Biochemist: The target is a DegV family protein from Anaerolinea sp., with this sequence: EVVVILLSGHFSGAMLSAQQAAQQSPIPVHVYDSRAVTAGLAWQVLAAARARERGASAQEMLAAADEVRRKVRLVIALDTLEYLHRGGRIGKAAWLAGSVLRIKPLVRVNHETGIVEAYGVERTRQRVIEAMIKRFFSEVAGEGRLHVAVMHGMAEEEAQAIAAHIRQEYPDAEVYVHLTGPILGLNTGPRALALGGYRE

The starting binder is this nanobody: QVQLQESGGGLVQAGGSLRLSCAASGSIPDYYVLGWYRQAPGKQRELVAVIISDSTKYADSVKGRFTISRDNAKNTVYLQMDSLRPEDTAVYYCNAEGFLQPEDQYWGQGTQVTVSS

Structural biologist: All the structures and outcomes here are computed predictions, untested by experiment.

Biochemist: Numbering sequentially along each chain, the first round is Ser55Thr in the binder's CDR2, where serine only grazes target Ile103 and Arg123. Which binds more strongly, variant or starting design?

Structural biologist: Neither; they are predicted to be about equivalent, so serine stays. Threonine reaches target Leu101, but binder Gln101 loses a backbone hydrogen bond to target Arg89. Gains and losses may cancel.

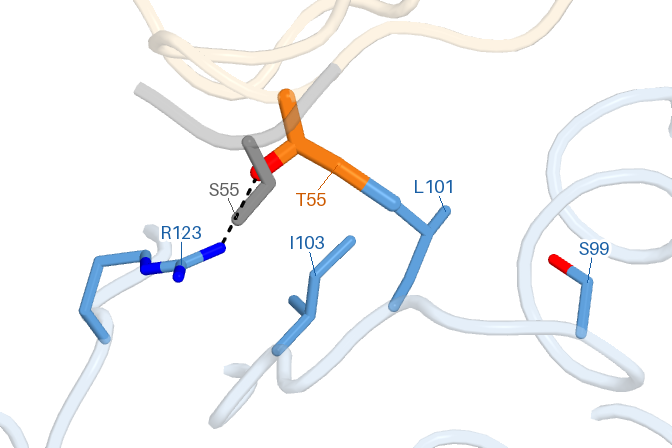
Ser55Thr, with the old side chain gray, the new one orange, and target Ser99, Leu101, Ile103 and Arg123 blue. Dashes in these pictures mark polar contacts in a single prediction; some don't hold up in repeat predictions, and the text doesn't count them.

Biochemist: Will Ser55Ala, replacing that same serine, let the binder engage the target more strongly?

Structural biologist: Yes, more strongly in the prediction, and the swap is kept. Alanine meets target Leu101 and Ile103, and the pose shifts, bringing binder Tyr37 against target Lys92 and binder Leu47 and Val50 against target Trp95. A small side chain without a hydroxyl may suit this hydrophobic spot better than serine or threonine.

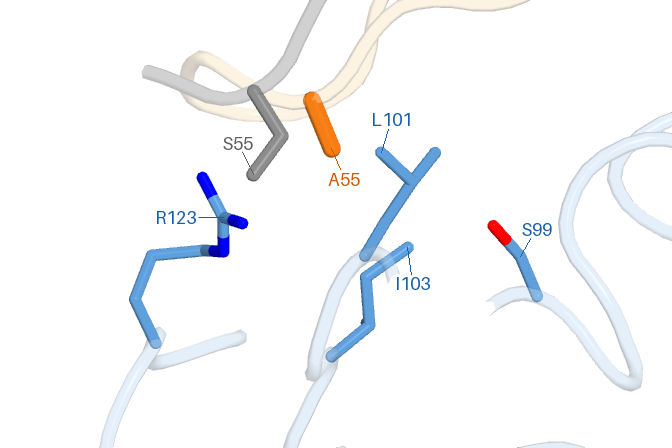
Ser55Ala beside target Ser99, Leu101, Ile103 and Arg123.

Biochemist: Lys57 in CDR2 lies against target Trp95 and hydrogen-bonds to its backbone. What happens to affinity with Lys57Val?

Structural biologist: Predicted affinity falls, so lysine stays. Valine finds target Val100 and Leu101 in a shifted pose, while the recently gained contacts with target Lys92 and Trp95 disappear. Lysine's long, hydrogen-bonding side chain probably helps hold the binder in place.

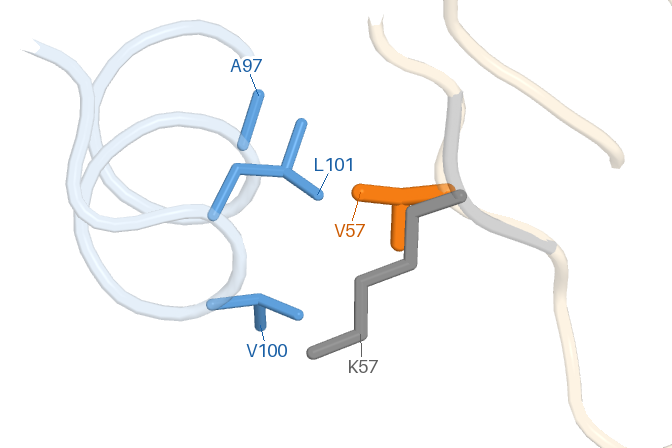
Lys57Val near target Ala97, Val100 and Leu101, with the old binder laid onto the new pose.

Biochemist: Gly98 in CDR3 has no lasting contact with the target. How is binding affected by Gly98Asn?

Structural biologist: Positively, the model says, and it joins Ala55 in the best design so far. Asparagine only brushes target Ala118, though binder Asp30 gains contact with target Gly120 and Val121. Replacing a flexible glycine might steady the loop; the direct contact explains little.

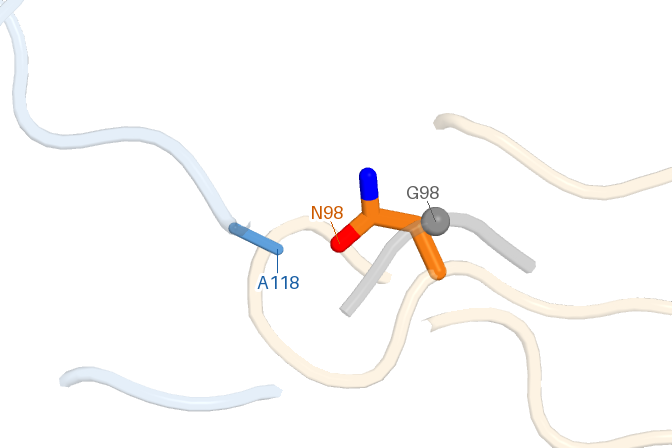
Gly98Asn beside target Ala118.

Biochemist: Next come Asp54Tyr and Leu100Asp together. Asp54 in CDR2 forms a salt bridge with target Arg123, and Leu100 in CDR3 nestles among target Leu84, Arg89, Val116, Glu117 and Ala118. Which binds more strongly, this variant or the best design so far?

Structural biologist: The best design so far, by a wide predicted margin, so both swaps are dropped. The pose shifts. Tyrosine still touches target Arg123 but cannot form the salt bridge, and the new aspartate has only a backbone hydrogen bond to target Arg89. Putting a charge in a largely hydrophobic pocket is probably costly, but either swap could be responsible.

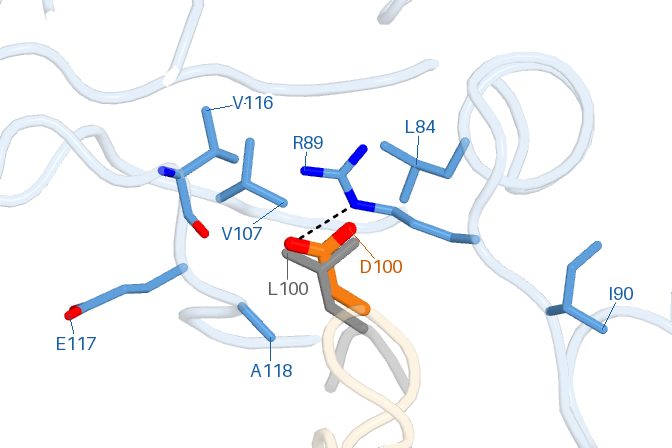
Leu100Asp among target Leu84, Arg89, Ile90, Val107, Val116, Glu117 and Ala118.

Biochemist: Tyr31 in CDR1 lies along the target strand at Ala118, Tyr119 and Gly120. Will Tyr31Asn, with Asp54Glu at the salt bridge, strengthen binding?

Structural biologist: No, binding is predicted to be far weaker, and neither is kept. Asparagine touches target Ala118 and hydrogen-bonds to its backbone, but covers less of the strand. Glutamate loses target Arg123 despite keeping the charge, perhaps because it is too long. The two effects can't be separated here.

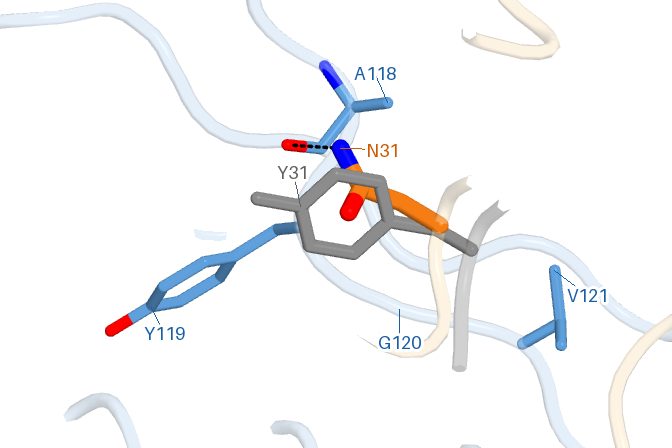
Tyr31Asn beside target Ala118, Tyr119, Gly120 and Val121.

Biochemist: What happens to affinity when Tyr31Arg and Leu100Gln replace the ring on that strand and the leucine in the pocket?

Structural biologist: Computed affinity falls sharply, and the pair is discarded. In a shifted pose, arginine retains only target Ala118, and glutamine only target Glu117 and Ala118. Flexible polar side chains probably replace the lost hydrophobic surface poorly, though neither swap can be blamed alone.

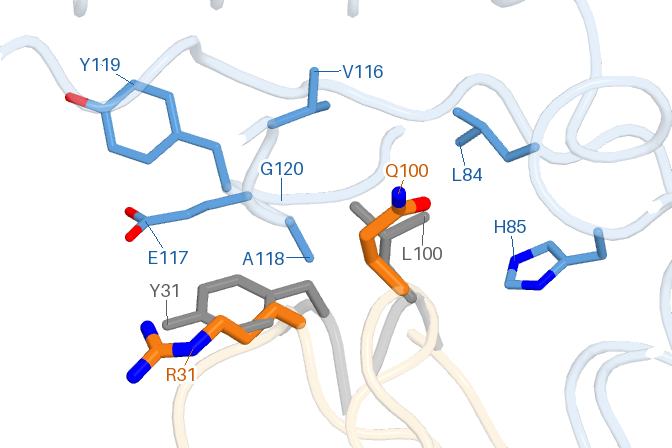
Leu100Gln and Tyr31Arg with target Leu84, His85, Val116, Glu117, Ala118, Tyr119 and Gly120.

Biochemist: How is binding affected by Leu34Phe in CDR1 plus Tyr58Gln in CDR2? Neither old residue touches the target consistently.

Structural biologist: Positively, by prediction, and both are carried forward. Phenylalanine merely skims target Lys92, and glutamine target Trp95, but binder Val33, Tyr37 and Leu47 now close around that lysine. The benefit may be indirect, through the positioning of neighbours, and I can't assign it to one swap.

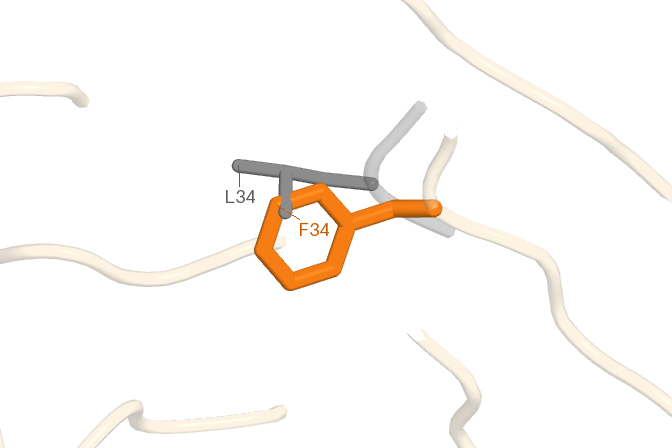
Leu34Phe, with no target residue close enough to be drawn.

Biochemist: Binder Leu100 now touches target Leu84, Val107, Val116, Glu117 and Ala118. How does Leu100Thr rank against the best design so far?

Structural biologist: The best design so far is predicted to bind more strongly, so leucine stays. Threonine contacts only target Ala118, adding a hydrogen bond to its backbone. That bond apparently can't repay the lost hydrophobic packing.

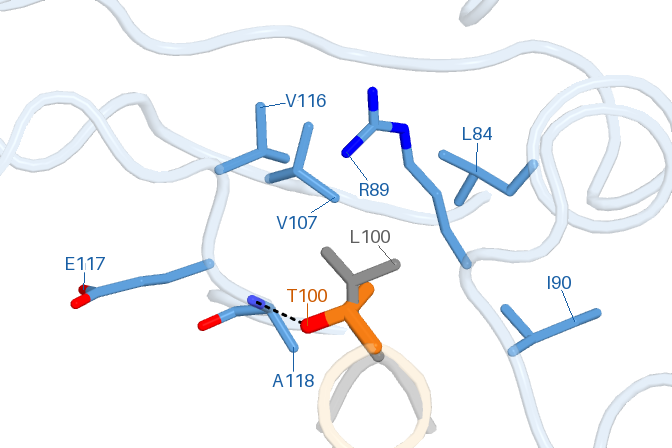
Leu100Thr among target Leu84, Arg89, Ile90, Val107, Val116, Glu117 and Ala118.

Biochemist: In CDR2, Val50 rests against target Lys92, Trp95 and Leu96, and Ala59 against the same tryptophan. Will Val50Ala with Ala59Ile make the binder hold more strongly?

Structural biologist: No, less strongly in the model, and both are dropped. The new alanine touches only target Ala93, and isoleucine finds no stable partner. Reduced cover of this target helix is the likely cost, from either swap or both.

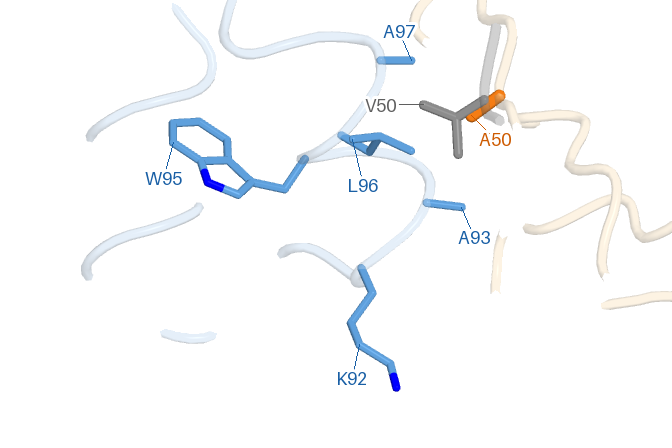
Val50Ala beside target Lys92, Ala93, Trp95, Leu96 and Ala97.

Biochemist: Back at the leucine in the pocket, what does Leu100Arg do to affinity?

Structural biologist: Modelled affinity falls, so leucine remains. Arginine keeps target Val116, Glu117 and Ala118 and hydrogen-bonds to the valine's backbone, but misses target Leu84 and Val107. It seems able to follow the strand without filling the hydrophobic pocket.

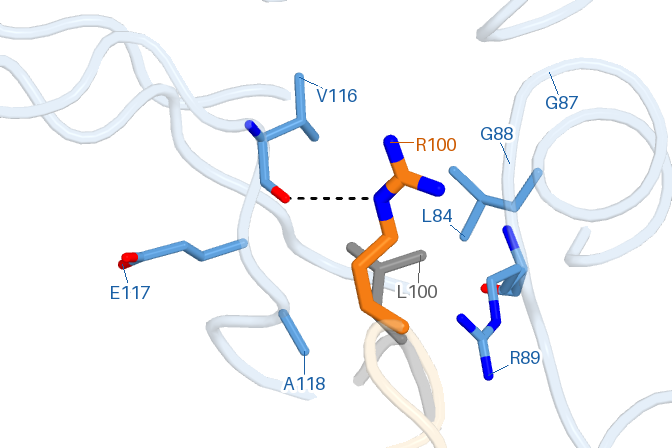
Leu100Arg with target Leu84, Gly87, Gly88, Arg89, Val116, Glu117 and Ala118.

Biochemist: Its CDR3 neighbour Phe99 sits among target Leu81, Pro105, Val107, Ala118 and Val121. How is binding affected by Phe99Ser?

Structural biologist: Very negatively, according to the prediction, so phenylalanine stays. Serine holds none of those contacts. This single swap suggests that the ring is a main anchor, filling a hydrophobic hollow that a small polar residue leaves empty.

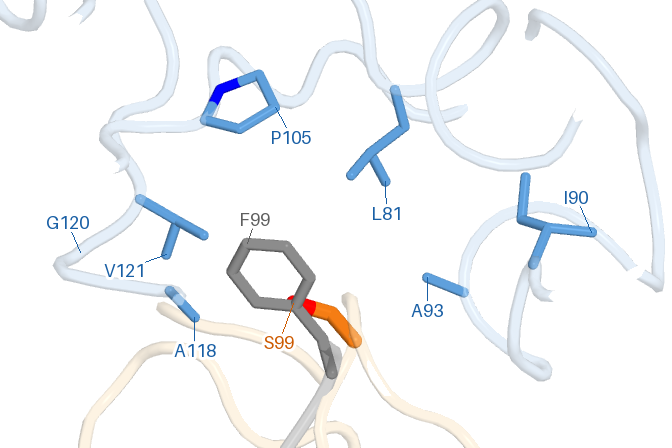
Phe99Ser among target Leu81, Ile90, Ala93, Pro105, Ala118, Gly120 and Val121.

Biochemist: Tyr31His changes the ring lying on target Ala118, Tyr119 and Gly120. Which version binds more strongly?

Structural biologist: The tyrosine version is expected to, and it is retained. Histidine keeps target Ala118 and Gly120 but loses Tyr119, and binder Asp30 leaves target Gly120. The smaller, more polar ring probably covers the strand less well.

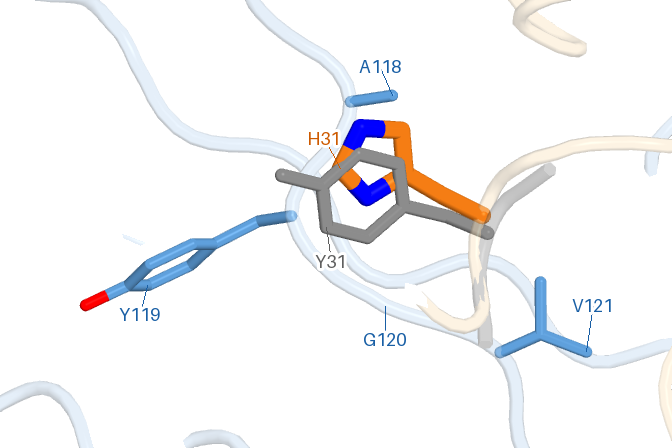
Tyr31His beside target Ala118, Tyr119, Gly120 and Val121.

Biochemist: Ser53 in CDR2 touches target Arg123. Will Ser53Thr engage the target more strongly?

Structural biologist: No, about as strongly in the model, so serine stays. Threonine keeps that contact and adds target Val121, while binder Asp30 loses target Gly120. There seems to be room for the extra methyl but little reward.

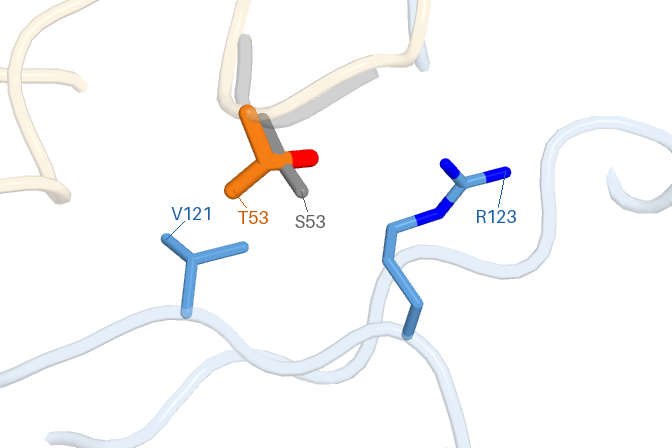
Ser53Thr beside target Val121 and Arg123.

Biochemist: Val33 in CDR1 leans on target Lys92 and Ala93. What happens to affinity with Val33Glu?

Structural biologist: It is predicted to fall, and valine is kept. Glutamate touches target Gly91 and hydrogen-bonds to the backbone of target Lys92, without forming a salt bridge. Binder Ile52 and Ser53 also lose contacts. Burying a carboxylate with no charge partner probably costs more than the bond returns.

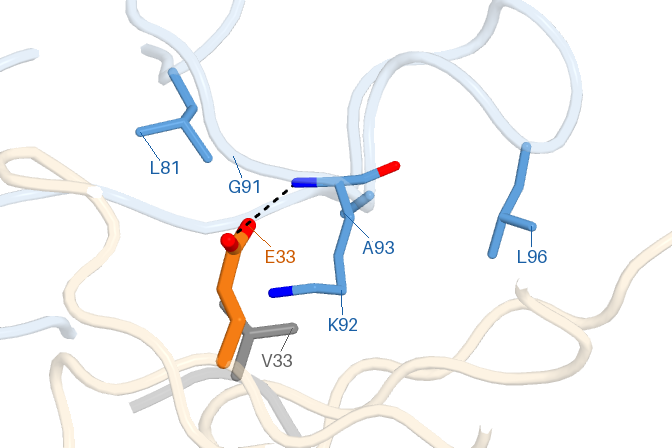
Val33Glu near target Leu81, Gly91, Lys92, Ala93 and Leu96.

Biochemist: How is binding affected by Ala59Met, where the binder's alanine meets target Trp95?

Structural biologist: It isn't, really, in the prediction, so alanine stays. Methionine reaches target Leu96 as the pose shifts. Other binder residues gain contacts with target Ala93 and Ala97 but lose some with Lys92 and Trp95, apparently an even trade.

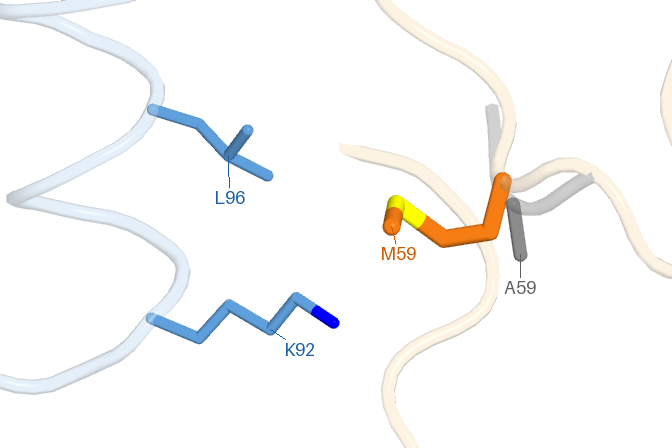
Ala59Met near target Lys92 and Leu96, with the old binder laid onto the new pose.

Biochemist: Which design is best overall?

Structural biologist: The one carrying Leu34Phe, Ser55Ala, Tyr58Gln and Gly98Asn. It is predicted to bind far better than the start, with a confidently modelled interface. Its sequence is: QVQLQESGGGLVQAGGSLRLSCAASGSIPDYYVFGWYRQAPGKQRELVAVIISDATKQADSVKGRFTISRDNAKNTVYLQMDSLRPEDTAVYYCNAENFLQPEDQYWGQGTQVTVSS

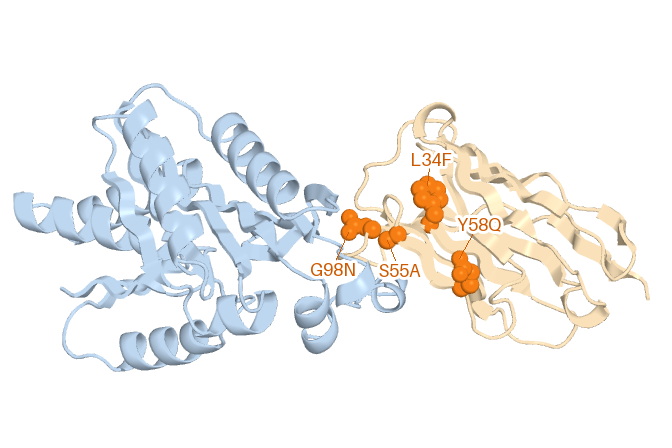
The whole final complex, with the target pale blue, the binder pale orange, and side chains that differ from the start as orange spheres.

Biochemist: So what does this target want from a binder?

Structural biologist: The predictions favor hydrophobic anchors in CDR3: Phe99 in the hollow around target Leu81, Pro105 and Val107, and Leu100 reaching target Leu84 and Val116. They also favor a broad aromatic ring at binder position 31, along the target strand from Ala118 to Gly120.

Against the target helix bearing Lys92 and Trp95, they favor keeping binder Val33 and Lys57, and probably Val50. Binder Glu97 and Asp54 form modelled salt bridges with target Lys92 and Arg123 respectively, though no round isolates the worth of either. The predicted gains come from the margins of the interface: alanine at binder position 55, asparagine at 98, and Phe34 with Gln58 as a pair.

The predictions argue against making the anchors smaller or more polar, and against a negative charge at binder position 33, even with a lysine nearby. In these models, a new backbone hydrogen bond does not make up for lost hydrophobic fit.